# Fitting an antibody to a helical face of a PTS IIA subunit

This site asks an antibody to cover exposed hydrophobic side chains and shallow, glycine-lined stretches of helix while accommodating the polar groups around them. Many of those groups are acidic and a few are basic, so a charge that suits one neighbour may repel another. The target is the lactose/cellobiose-specific IIA subunit of a phosphotransferase system (PTS) from Bacilli, and the binder is an antibody Fv.

Target sequence: MEERIFEIIIHGGNARGMAYEALEKARAGEYEEVERLLAECKSEMTLAHNTQTKLVQDEIRGDEIKISLLLIHAQDQLMTAMAEQTLILQMIDMQKEINLLKK

Starting design: VH: QVQLVQSGAEVKKPGASVKVSCKASGYTYTPYGINWMRQAPGQGLEWMGWILNIFGYTTYADKFQGRVTFTLDTSISTAYMELSRLRSDDTAVYYCARFQYRGGVVSPDRMIWGQGTLVTVSS VL: DVVMTQSPLSLPVTLGQPASISCRSSQSLVNDNGYNILHWYLQKPGQSPQLLIYLASNRASGVPDRFSGSGSGTDFTLKISRVEAEDVGVYYCMQAGILTVTFGQGTKLEIK

Co-folded model of the target and the binder:
């Protein structure tokens, strides 16, 4: 249980960090690096989501899931990471337009 | 390249405390754990615990629970290990290591060790 | 708790001869993605540990090809095909889980 909670925290945090790093690379016009980072971001987000899904499936099957502050923190991290990723994708599109206008 | 630079050697008396610093060069957006290990003279490596840079989550090895505290100052990329109520058998080289997990594994470019800090506890 | 057991603890070897070090874990080290989360380190005298092999079988950058790792699950082996003088030191296996890190006791390699 505790290991799964930290998997959610770490993979969600990886995805968030890679999205912010991709935005930084977009500001520098390094678009190949942006695409690589966003692909890894998606991969890490998938890993976090899969772990969350396993916990939900266990609960549906009748396994007892202990709710803890650490689990709530892991859920908060995942949800905020997903929201930040979505917003950052829009910011990267905007940054590409800004870079083009500055030429 | 990220490097971890630890504070210098220390000599302490029994009953005192020691605080070892571990400064990372460079910045990262992704989570990492700072692990602390020690090695007594002529002995093997012993894991003391870790601190995660997200929300400061800590895990201490049972042997050190209650005597060790890990902290992290993200503004200066510096982790700290404080060991209290020192005994002569706490004499060791103390290492920090930064492990980052990607794809559920630690890759070689993400297993970075500090140079070690000798702490000598003597009367 | 994962316990890591190395064998032998002392390994005197003649220059140019092969060496083999065993590492056994009390639990399977295979993660959910099929990787063996087992690493080998060399600590030369007076130095910090240096990574040799990661994920049981992959050589770290700059490590000579005379070093190889093998094994899966609970049983792992580090081999040196031809020992050189620079290989002297203590070899550790390490499991590096998300929650805990565990080292073997170390194997001291010496030249006879």
């Amino acid at each position: 249980m505790e290991e799964r909670i930290f998997e959610i925290i770490i993979h969600g945090g990886n995805a968030r960090g890679m999205a912010y790093e991709a935005l930084e690379k977009a500001r520098a016009g390094e678009y190949e690096e942006v695409e690589r980072l966003l692909a890894e971001c998606k991969s890490e987000m998938t890993l976090a989501h899969n772990t969350q899904t396993k916990l939900v499936q266990d609960e549906i099957r009748g396994d007892e899931i202990k709710i803890s502050l650490l689990l709530i923190h892991a859920q908060d991290q995942l949800m905020t990471a997903m929201a930040e990723q979505t917003l950052i994708l829009q910011m990267i599109d905007m940054q590409k337009e800004i870079n083009l206008l500055k030429k | 390249q990220v490097q971890l630079v630890q504070s210098g050697a220390e000599v302490k008396k029994p009953g005192a405390s020691v605080k070892v610093s571990c400064k990372a060069s460079g910045y990262t957006y992704t989570p990492y754990g700072i692990n602390w290990m020690r090695q007594a003279p002529g002995q093997g490596l012993e894991w003391m615990g870790w601190i995660l840079n997200i929300f400061g989550y800590t895990t201490y090895a049972d042997k050190f629970q209650g005597r060790v505290t890990f902290t992290l100052d993200t503004s200066i990329s510096t982790a700290y290990m404080e060991l209290s109520r020192l005994r002569s058998d706490d004499t060791a080289v103390y290492y920090c290591a930064r492990f980052q997990y990607r794809g559920g594994v630690v890759s070689p470019d993400r297993m970075i060790w500090g140079q070690g800090t000798l702490v000598t506890v003597s009367s | 708790d994962v316990v890591m057991t190395q064998s032998p603890l002392s390994l005197p070897v003649t220059l140019g001869q092969p060496a083999s070090i065993s590492c056994r874990s009390s639990q399977s080290l295979v993660n959910d993605n099929g990787y063996n989360i087992l690493h080998w380190y060399l600590q030369k005298p007076g130095q910090s540990p240096q990574l040799l092999i990661y994920l049981a079988s992959n050589r770290a950058s700059g490590v000579p090809d005379r070093f190889s790792g093998s094994g899966s699950g609970t049983d792992f082996t580090l081999k040196i095909s031809r020992v050189e003088a620079e290989d002297v030191g203590v070899y550790y296996c390490m499991q590096a889980g998300i929650l805990t890190v565990t080292f073997g006791q170390g194997t001291k390699l010496e030249i006879k």

All structures and effects on binding here are computed by a model that predicts and scores the interface; none is measured.

Binder residues carry VH or VL, and unprefixed residues belong to the target. Numbering runs sequentially along each chain rather than following an antibody scheme. Each step is compared with the parent sequence, the best design so far, and its mutations carry forward only if it ranks higher.

## Step 1

VH R102T ranks lower than the starting design. In CDR-H3, VH Arg102 lies against Met18 and forms a salt bridge with Glu40, whereas the short, neutral threonine only grazes His11 and Glu44. VH Tyr29 also loses its hydrogen bond to Glu24. These losses probably outweigh a new salt bridge between VH Arg110 and Glu21.

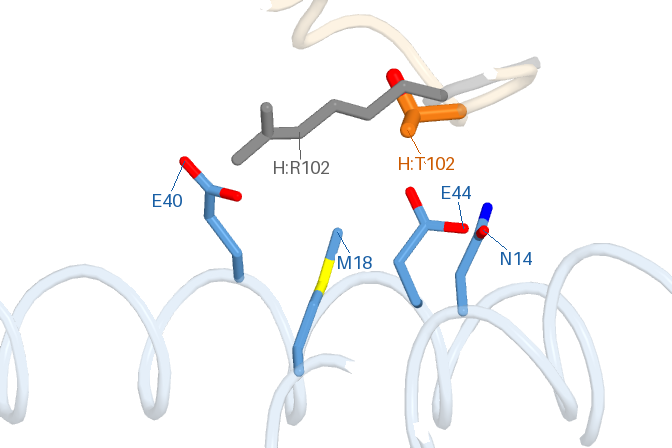
VH R102T, with the old side chain gray, the new one orange, and target residues Asn14, Met18, Glu40 and Glu44 blue. Only one of the repeated predictions is pictured each time, with dashes for its possible hydrogen bonds; the text follows the consensus of the predictions, so the two can differ.

## Step 2

VH G104T + VL L99I is far inferior by the score. In the parent sequence, VH Gly104 brushes His11, and VL Leu99 in CDR-L3 rests on Glu2, Glu3 and Phe6. The mutant cannot be placed reliably on the target, so contacts cannot explain the drop.

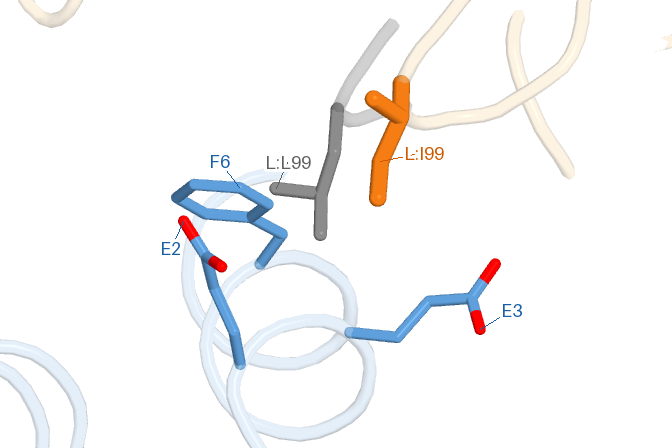
VL L99I beside Glu2, Glu3 and Phe6.

## Step 3

VH T30R + VL N33Y ranks higher and becomes the parent sequence. In CDR-H1, VH Thr30 sits against Asn14 and Gly17; arginine instead reaches Met18 and pairs with Glu21. In CDR-L1, VL Asn33 hardly reaches Leu47, while tyrosine packs against it and hydrogen-bonds to His11. Both longer side chains combine packing with a polar interaction, so either could account for the gain.

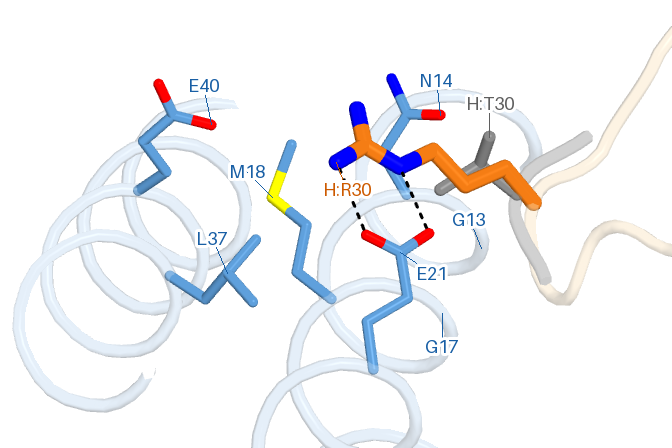
VH T30R among Asn14, Gly17, Met18 and Glu21.

## Step 4

VH Y29F + VH Y101V is inferior by the score. VH Tyr29 covers Gly17, Tyr20 and Glu21, but phenylalanine finds no lasting contact, and neighbouring VH Arg30 loses Met18 and Glu21. VH Val101 keeps the tyrosine's Ile10 contact and backbone hydrogen bond to Asn14. That pattern suggests a disturbed CDR-H1, though neither mutation is tested alone.

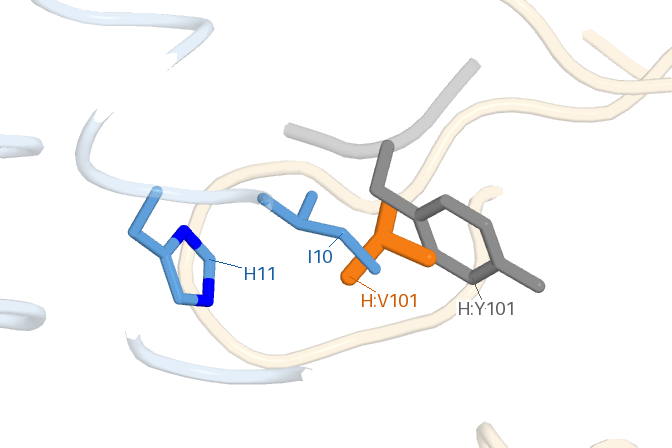
VH Y101V next to Ile10 and His11.

## Step 5

VH G33F + VH F55Y + VH V106P is superior by the score, and all three mutations carry forward. VH Phe33 reaches Ile10, where glycine offers no stable contact. In CDR-H2, VH Tyr55 keeps the phenylalanine's contacts with His73 and Gln77, adds Ile9, and hydrogen-bonds to Gln77. VH position 106 has no steady contact before or after. Hydrophobic burial, the new hydroxyl and loop stiffening by proline are all possible contributors.

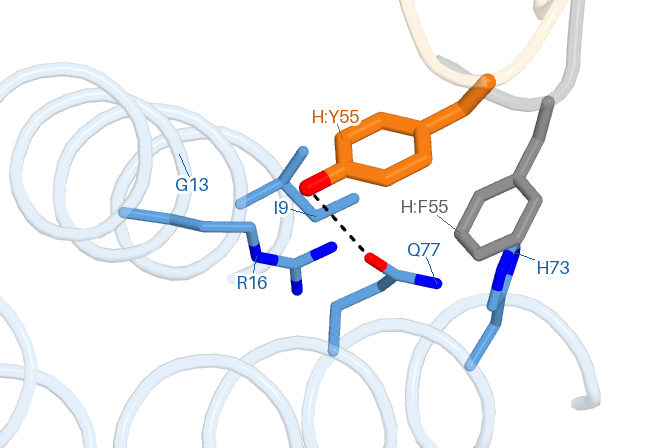
VH F55Y with Ile9, Arg16, His73 and Gln77.

## Step 6

VH Y29L + VH R30T + VH R102T ranks about level with the parent sequence, which stays. VH Leu29 still covers Gly17, Tyr20 and Glu21, trading the Glu24 hydrogen bond for a backbone bond to Glu21. The threonines give up salt bridges to Glu21 and Glu40. However, VH Arg102 in this parent lies near positively charged Arg36, so relief of repulsion may offset the losses.

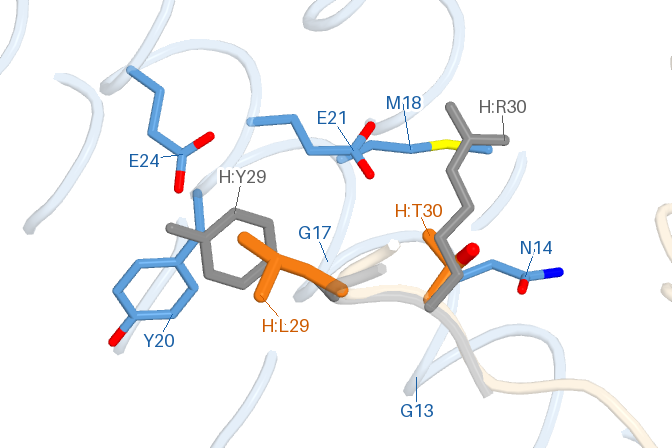
VH Y29L + VH R30T along Gly17, Tyr20, Glu21 and Glu24.

## Step 7

VH R30M + VH F33I leaves the ranking essentially unchanged. VH Met30 lacks the arginine's salt bridge to Glu21 but spreads over Asn14, Gly17 and Met18, while VH Ile33 loses the ring's contact with Ile10. Packing may substitute for charge at VH position 30, and the ring appears dispensable in this combination.

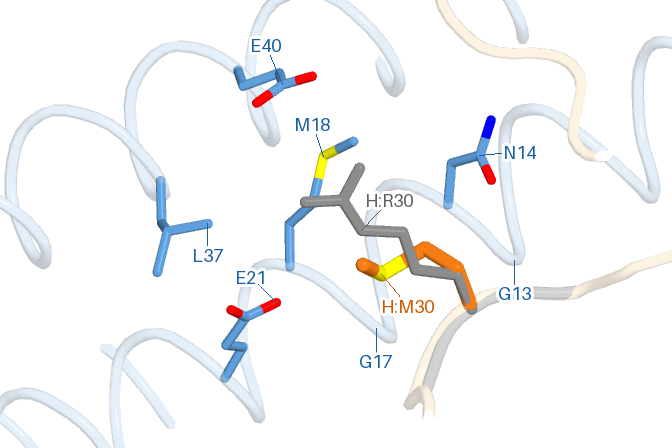
VH R30M near Asn14, Gly17, Met18 and Glu21.

## Step 8

VH R30K + VL I98L also roughly ties with the parent sequence. VH Lys30 preserves the Met18 contact and Glu21 salt bridge, as suits another long, positive side chain. VL Leu98 keeps the isoleucine's Phe6 contact and adds Glu3 and Glu7, with no evident net benefit.

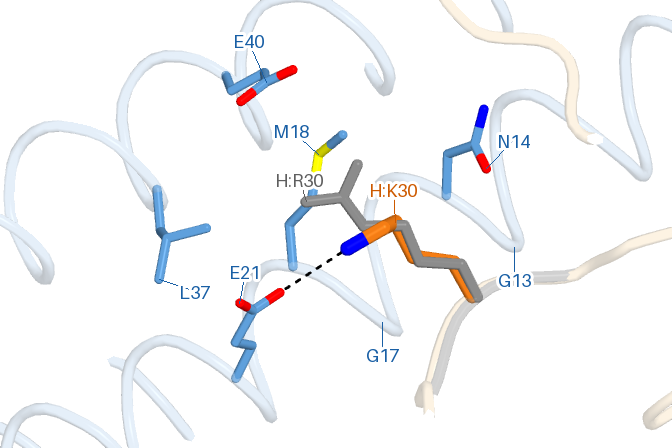
VH R30K beside Gly17, Met18 and Glu21.

## Step 9

VH Y57W + VH R102G + VL Y33A ranks lower. VH Trp57 still covers Phe6, Leu70 and His73 and adds Ile9, but lacks the tyrosine's hydrogen bond to His73. VH Gly102 gives up the Glu40 salt bridge, and VL Ala33 the His11 hydrogen bond. Removing polar interactions from three loops plausibly costs more than escaping Arg36 returns.

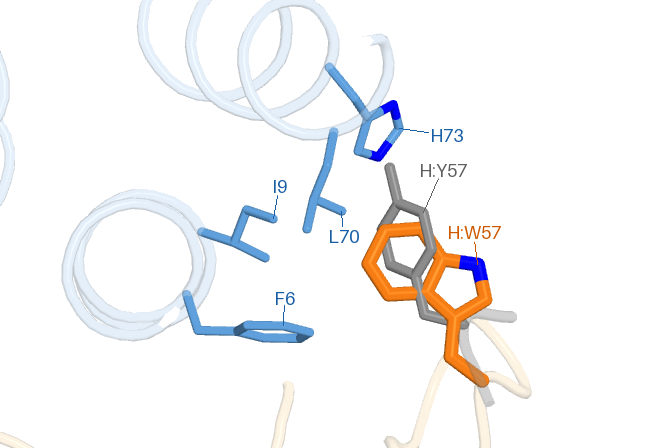
VH Y57W with Phe6, Ile9, Leu70 and His73.

## Step 10

VH P31H + VH R102K ranks far lower. Like the proline, VH His31 contacts Ile10, Gly13 and Asn14, and it even adds hydrogen bonds. VH Lys102, however, fails to keep the Glu40 salt bridge. VH Tyr57 also leaves Phe6, and VH Tyr101 loses its backbone bond to Asn14, suggesting that local gains come at the expense of the wider fit.

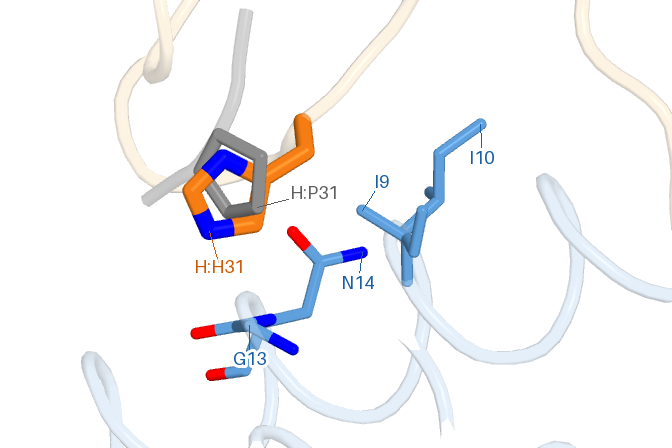
VH P31H facing Ile9, Ile10, Gly13 and Asn14.

## Step 11

VH R102T is superior by the score and joins the parent sequence. Threonine only skims Asn14, Met18 and Glu44, removing both the Glu40 salt bridge and the like-charge approach to Arg36.

The same mutation ranks lower in step 1, where the arginine packs against Met18 and shows no conflict with Arg36. Here that packing is already gone, and VH Arg30 brings another positive charge to the region. The changed surroundings have probably made VH Arg102 a liability.

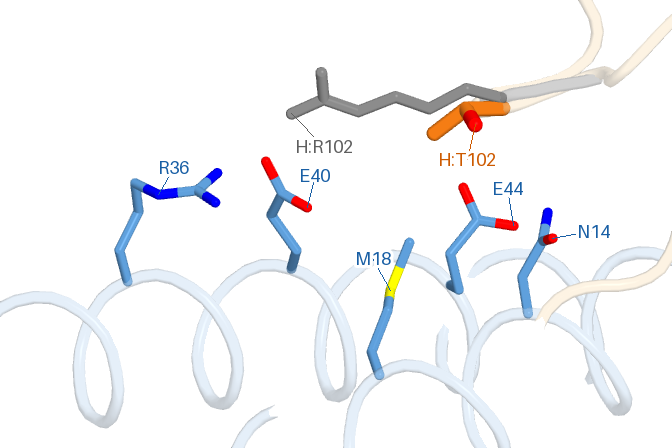
VH R102T among Met18, Arg36, Glu40 and Glu44.

## Step 12

VH F33W + VH L52V is far inferior by the score. VH Trp33 still touches Ile10, but shortening VH Leu52 loses Phe6 and nearly loses Ile10. Backbone hydrogen bonds from VH Tyr101 to Asn14 and VH Gly103 to Glu44 also disappear. Redistributing bulk over this hydrophobic patch may shift CDR-H3.

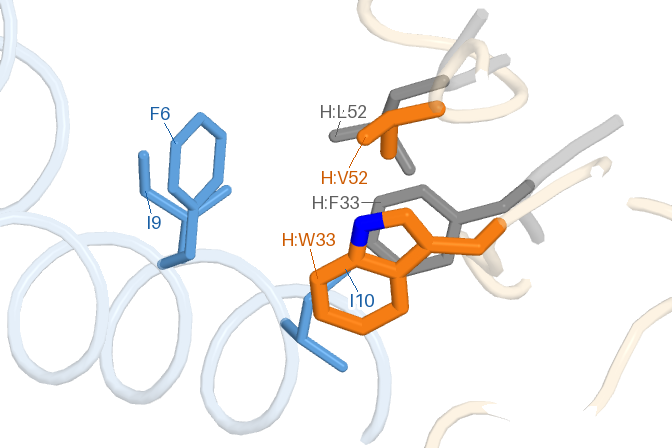
VH F33W + VH L52V around Phe6, Ile9 and Ile10.

## Step 13

VH Y101I ranks lower. Both residues make the same backbone hydrogen bond to Asn14, so the contacts do not explain the result. A beta-branched side chain might suit the loop less well, which would also fit valine in step 4.

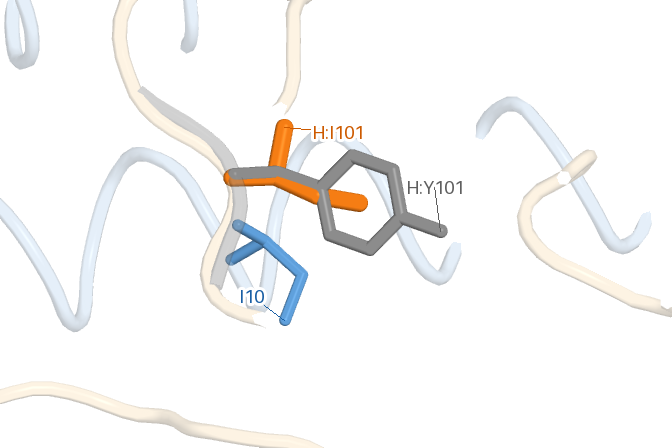
VH Y101I next to Ile10.

## Step 14

By the score, VH F33Y + VH G103Y + VH G104R is inferior to the parent sequence. VH Tyr33 retains Ile10, and VH Arg104 gains a salt bridge to Glu40. However, VH Tyr103 loses the glycine's backbone bond to Glu44, VH Tyr55 loses Ile9 and Arg16, and VL Asp32 separates from Arg4. The glycines may permit a loop shape that larger residues resist.

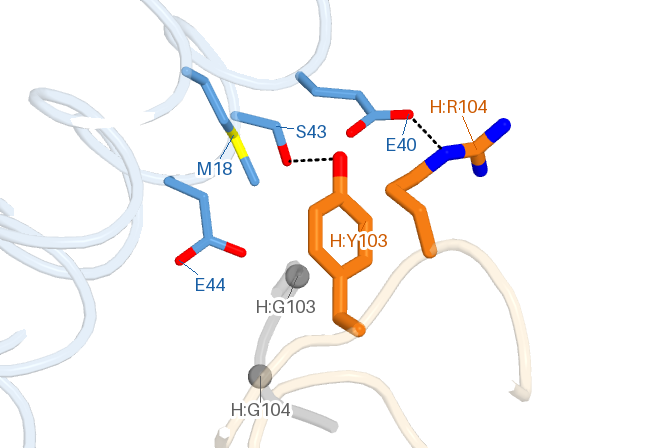
VH G103Y + VH G104R near Glu40 and Glu44, with the old binder overlaid on the new pose.

## Step 15

VH R30L + VH Y55F + VH Y57K ranks far lower. VH Leu30 packs along the helix but cannot replace the salt bridges that arginine now makes with Glu21 and Glu40. VH Phe55 lacks the tyrosine's hydrogen bonds to Arg16 and Gln77, and VH Lys57 keeps only Phe6, losing Leu70 and His73. Because a neutral VH residue 30 is tolerated in step 7, CDR-H2 may matter more, although the parents differ.

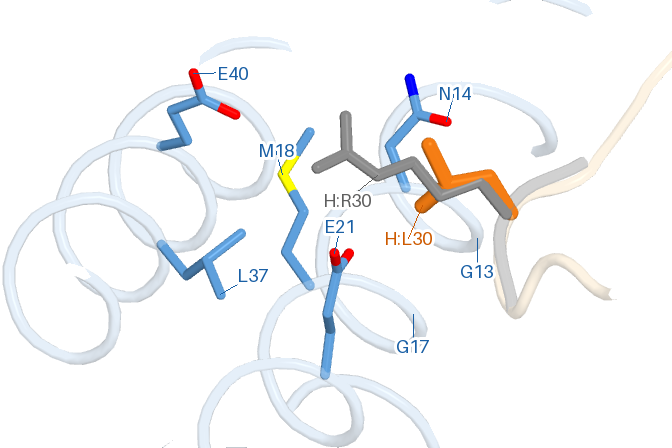
VH R30L with Gly17, Met18, Glu21 and Glu40.

## Step 16

VH T28L + VH Y29F + VH G103L is far inferior by the score. VH Leu28 loses only a glancing contact with Glu21. VH Phe29 keeps Gly17 and Tyr20 but loses Glu21 and Glu24, including the hydrogen bond, and VH Leu103 loses the backbone bond to Glu44. This echoes steps 4 and 14, suggesting roles for the hydroxyl and the glycine without isolating either.

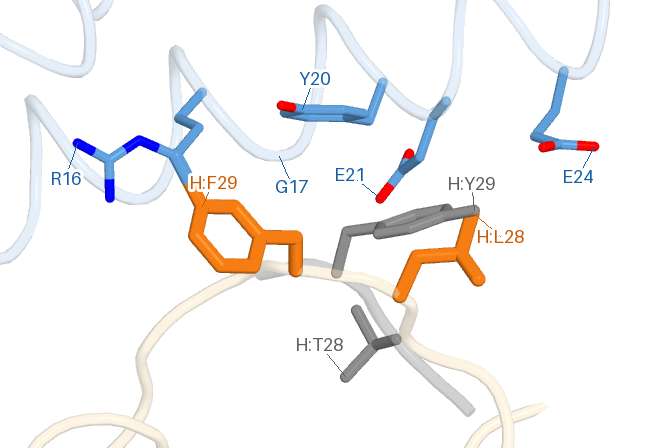
VH T28L + VH Y29F beside Gly17, Tyr20, Glu21 and Glu24.

## Step 17

VH Y55A + VH Y101D ranks far lower. VH Ala55 retains only His73, abandoning Ile9, Arg16 and Gln77. VH Asp101 loses the backbone bond to Asn14, which VH Thr102 takes up, and VH Gly103 releases Glu44. Lost aromatic packing and a shifted CDR-H3 could both contribute.

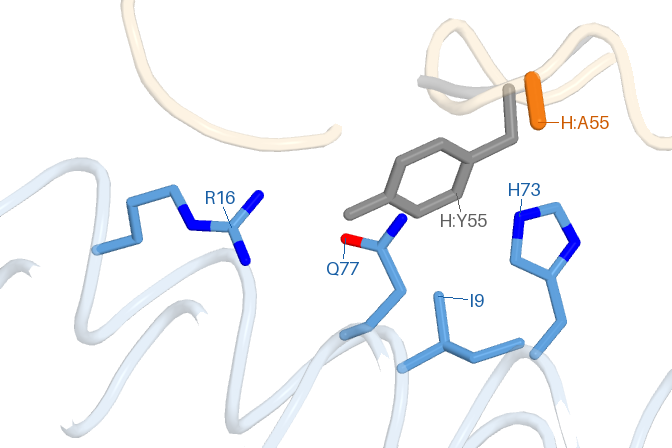
VH Y55A facing Ile9, Arg16, His73 and Gln77.

## The resulting design

The best design comes from step 11 and ranks far higher than the start, with a confidently predicted interface. It carries VH T30R + VH G33F + VH F55Y + VH R102T + VH V106P + VL N33Y.

Final design: VH: QVQLVQSGAEVKKPGASVKVSCKASGYTYRPYFINWMRQAPGQGLEWMGWILNIYGYTTYADKFQGRVTFTLDTSISTAYMELSRLRSDDTAVYYCARFQYTGGVPSPDRMIWGQGTLVTVSS VL: DVVMTQSPLSLPVTLGQPASISCRSSQSLVNDYGYNILHWYLQKPGQSPQLLIYLASNRASGVPDRFSGSGSGTDFTLKISRVEAEDVGVYYCMQAGILTVTFGQGTKLEIK

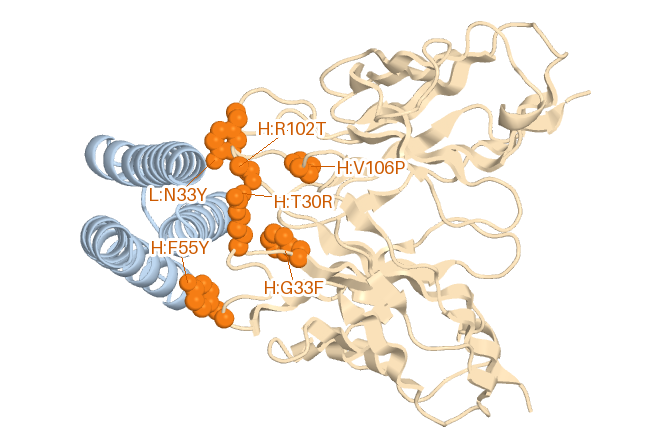
The whole final complex, with the target pale blue, the binder pale orange, and side chains that differ from the start as orange spheres.

## What this target wants

The predictions favor hydrophobic cover for Phe6 and Ile10, supplied by VH Pro31, VH Phe33, VH Trp50, VH Leu52, VL Ile98 and VL Leu99. Around that patch they favor tyrosines that both pack and hydrogen-bond: VH Tyr29 to Glu24, VH Tyr55 to Arg16 and Gln77, VH Tyr57 to His73, and VL Tyr33 to Glu7 and His11. Most of these preferences are inferred from combined mutations.

VH position 30 suits a long side chain over Met18. Arginine adds salt bridges, though designs with lysine or methionine rank similarly. In CDR-H3, the predictions favor keeping VH Tyr101 and VH Gly103, whose backbones meet Asn14 and Glu44, with threonine at VH position 102 once arginine there sits close to Arg36.

For predicted binding, the changes to avoid are stripping rings or hydroxyls from the CDR-H2 tyrosines, reshuffling bulk over Phe6 and Ile10, enlarging VH Gly103 or VH Gly104, and placing a positive charge near Glu40 without allowing for Arg36.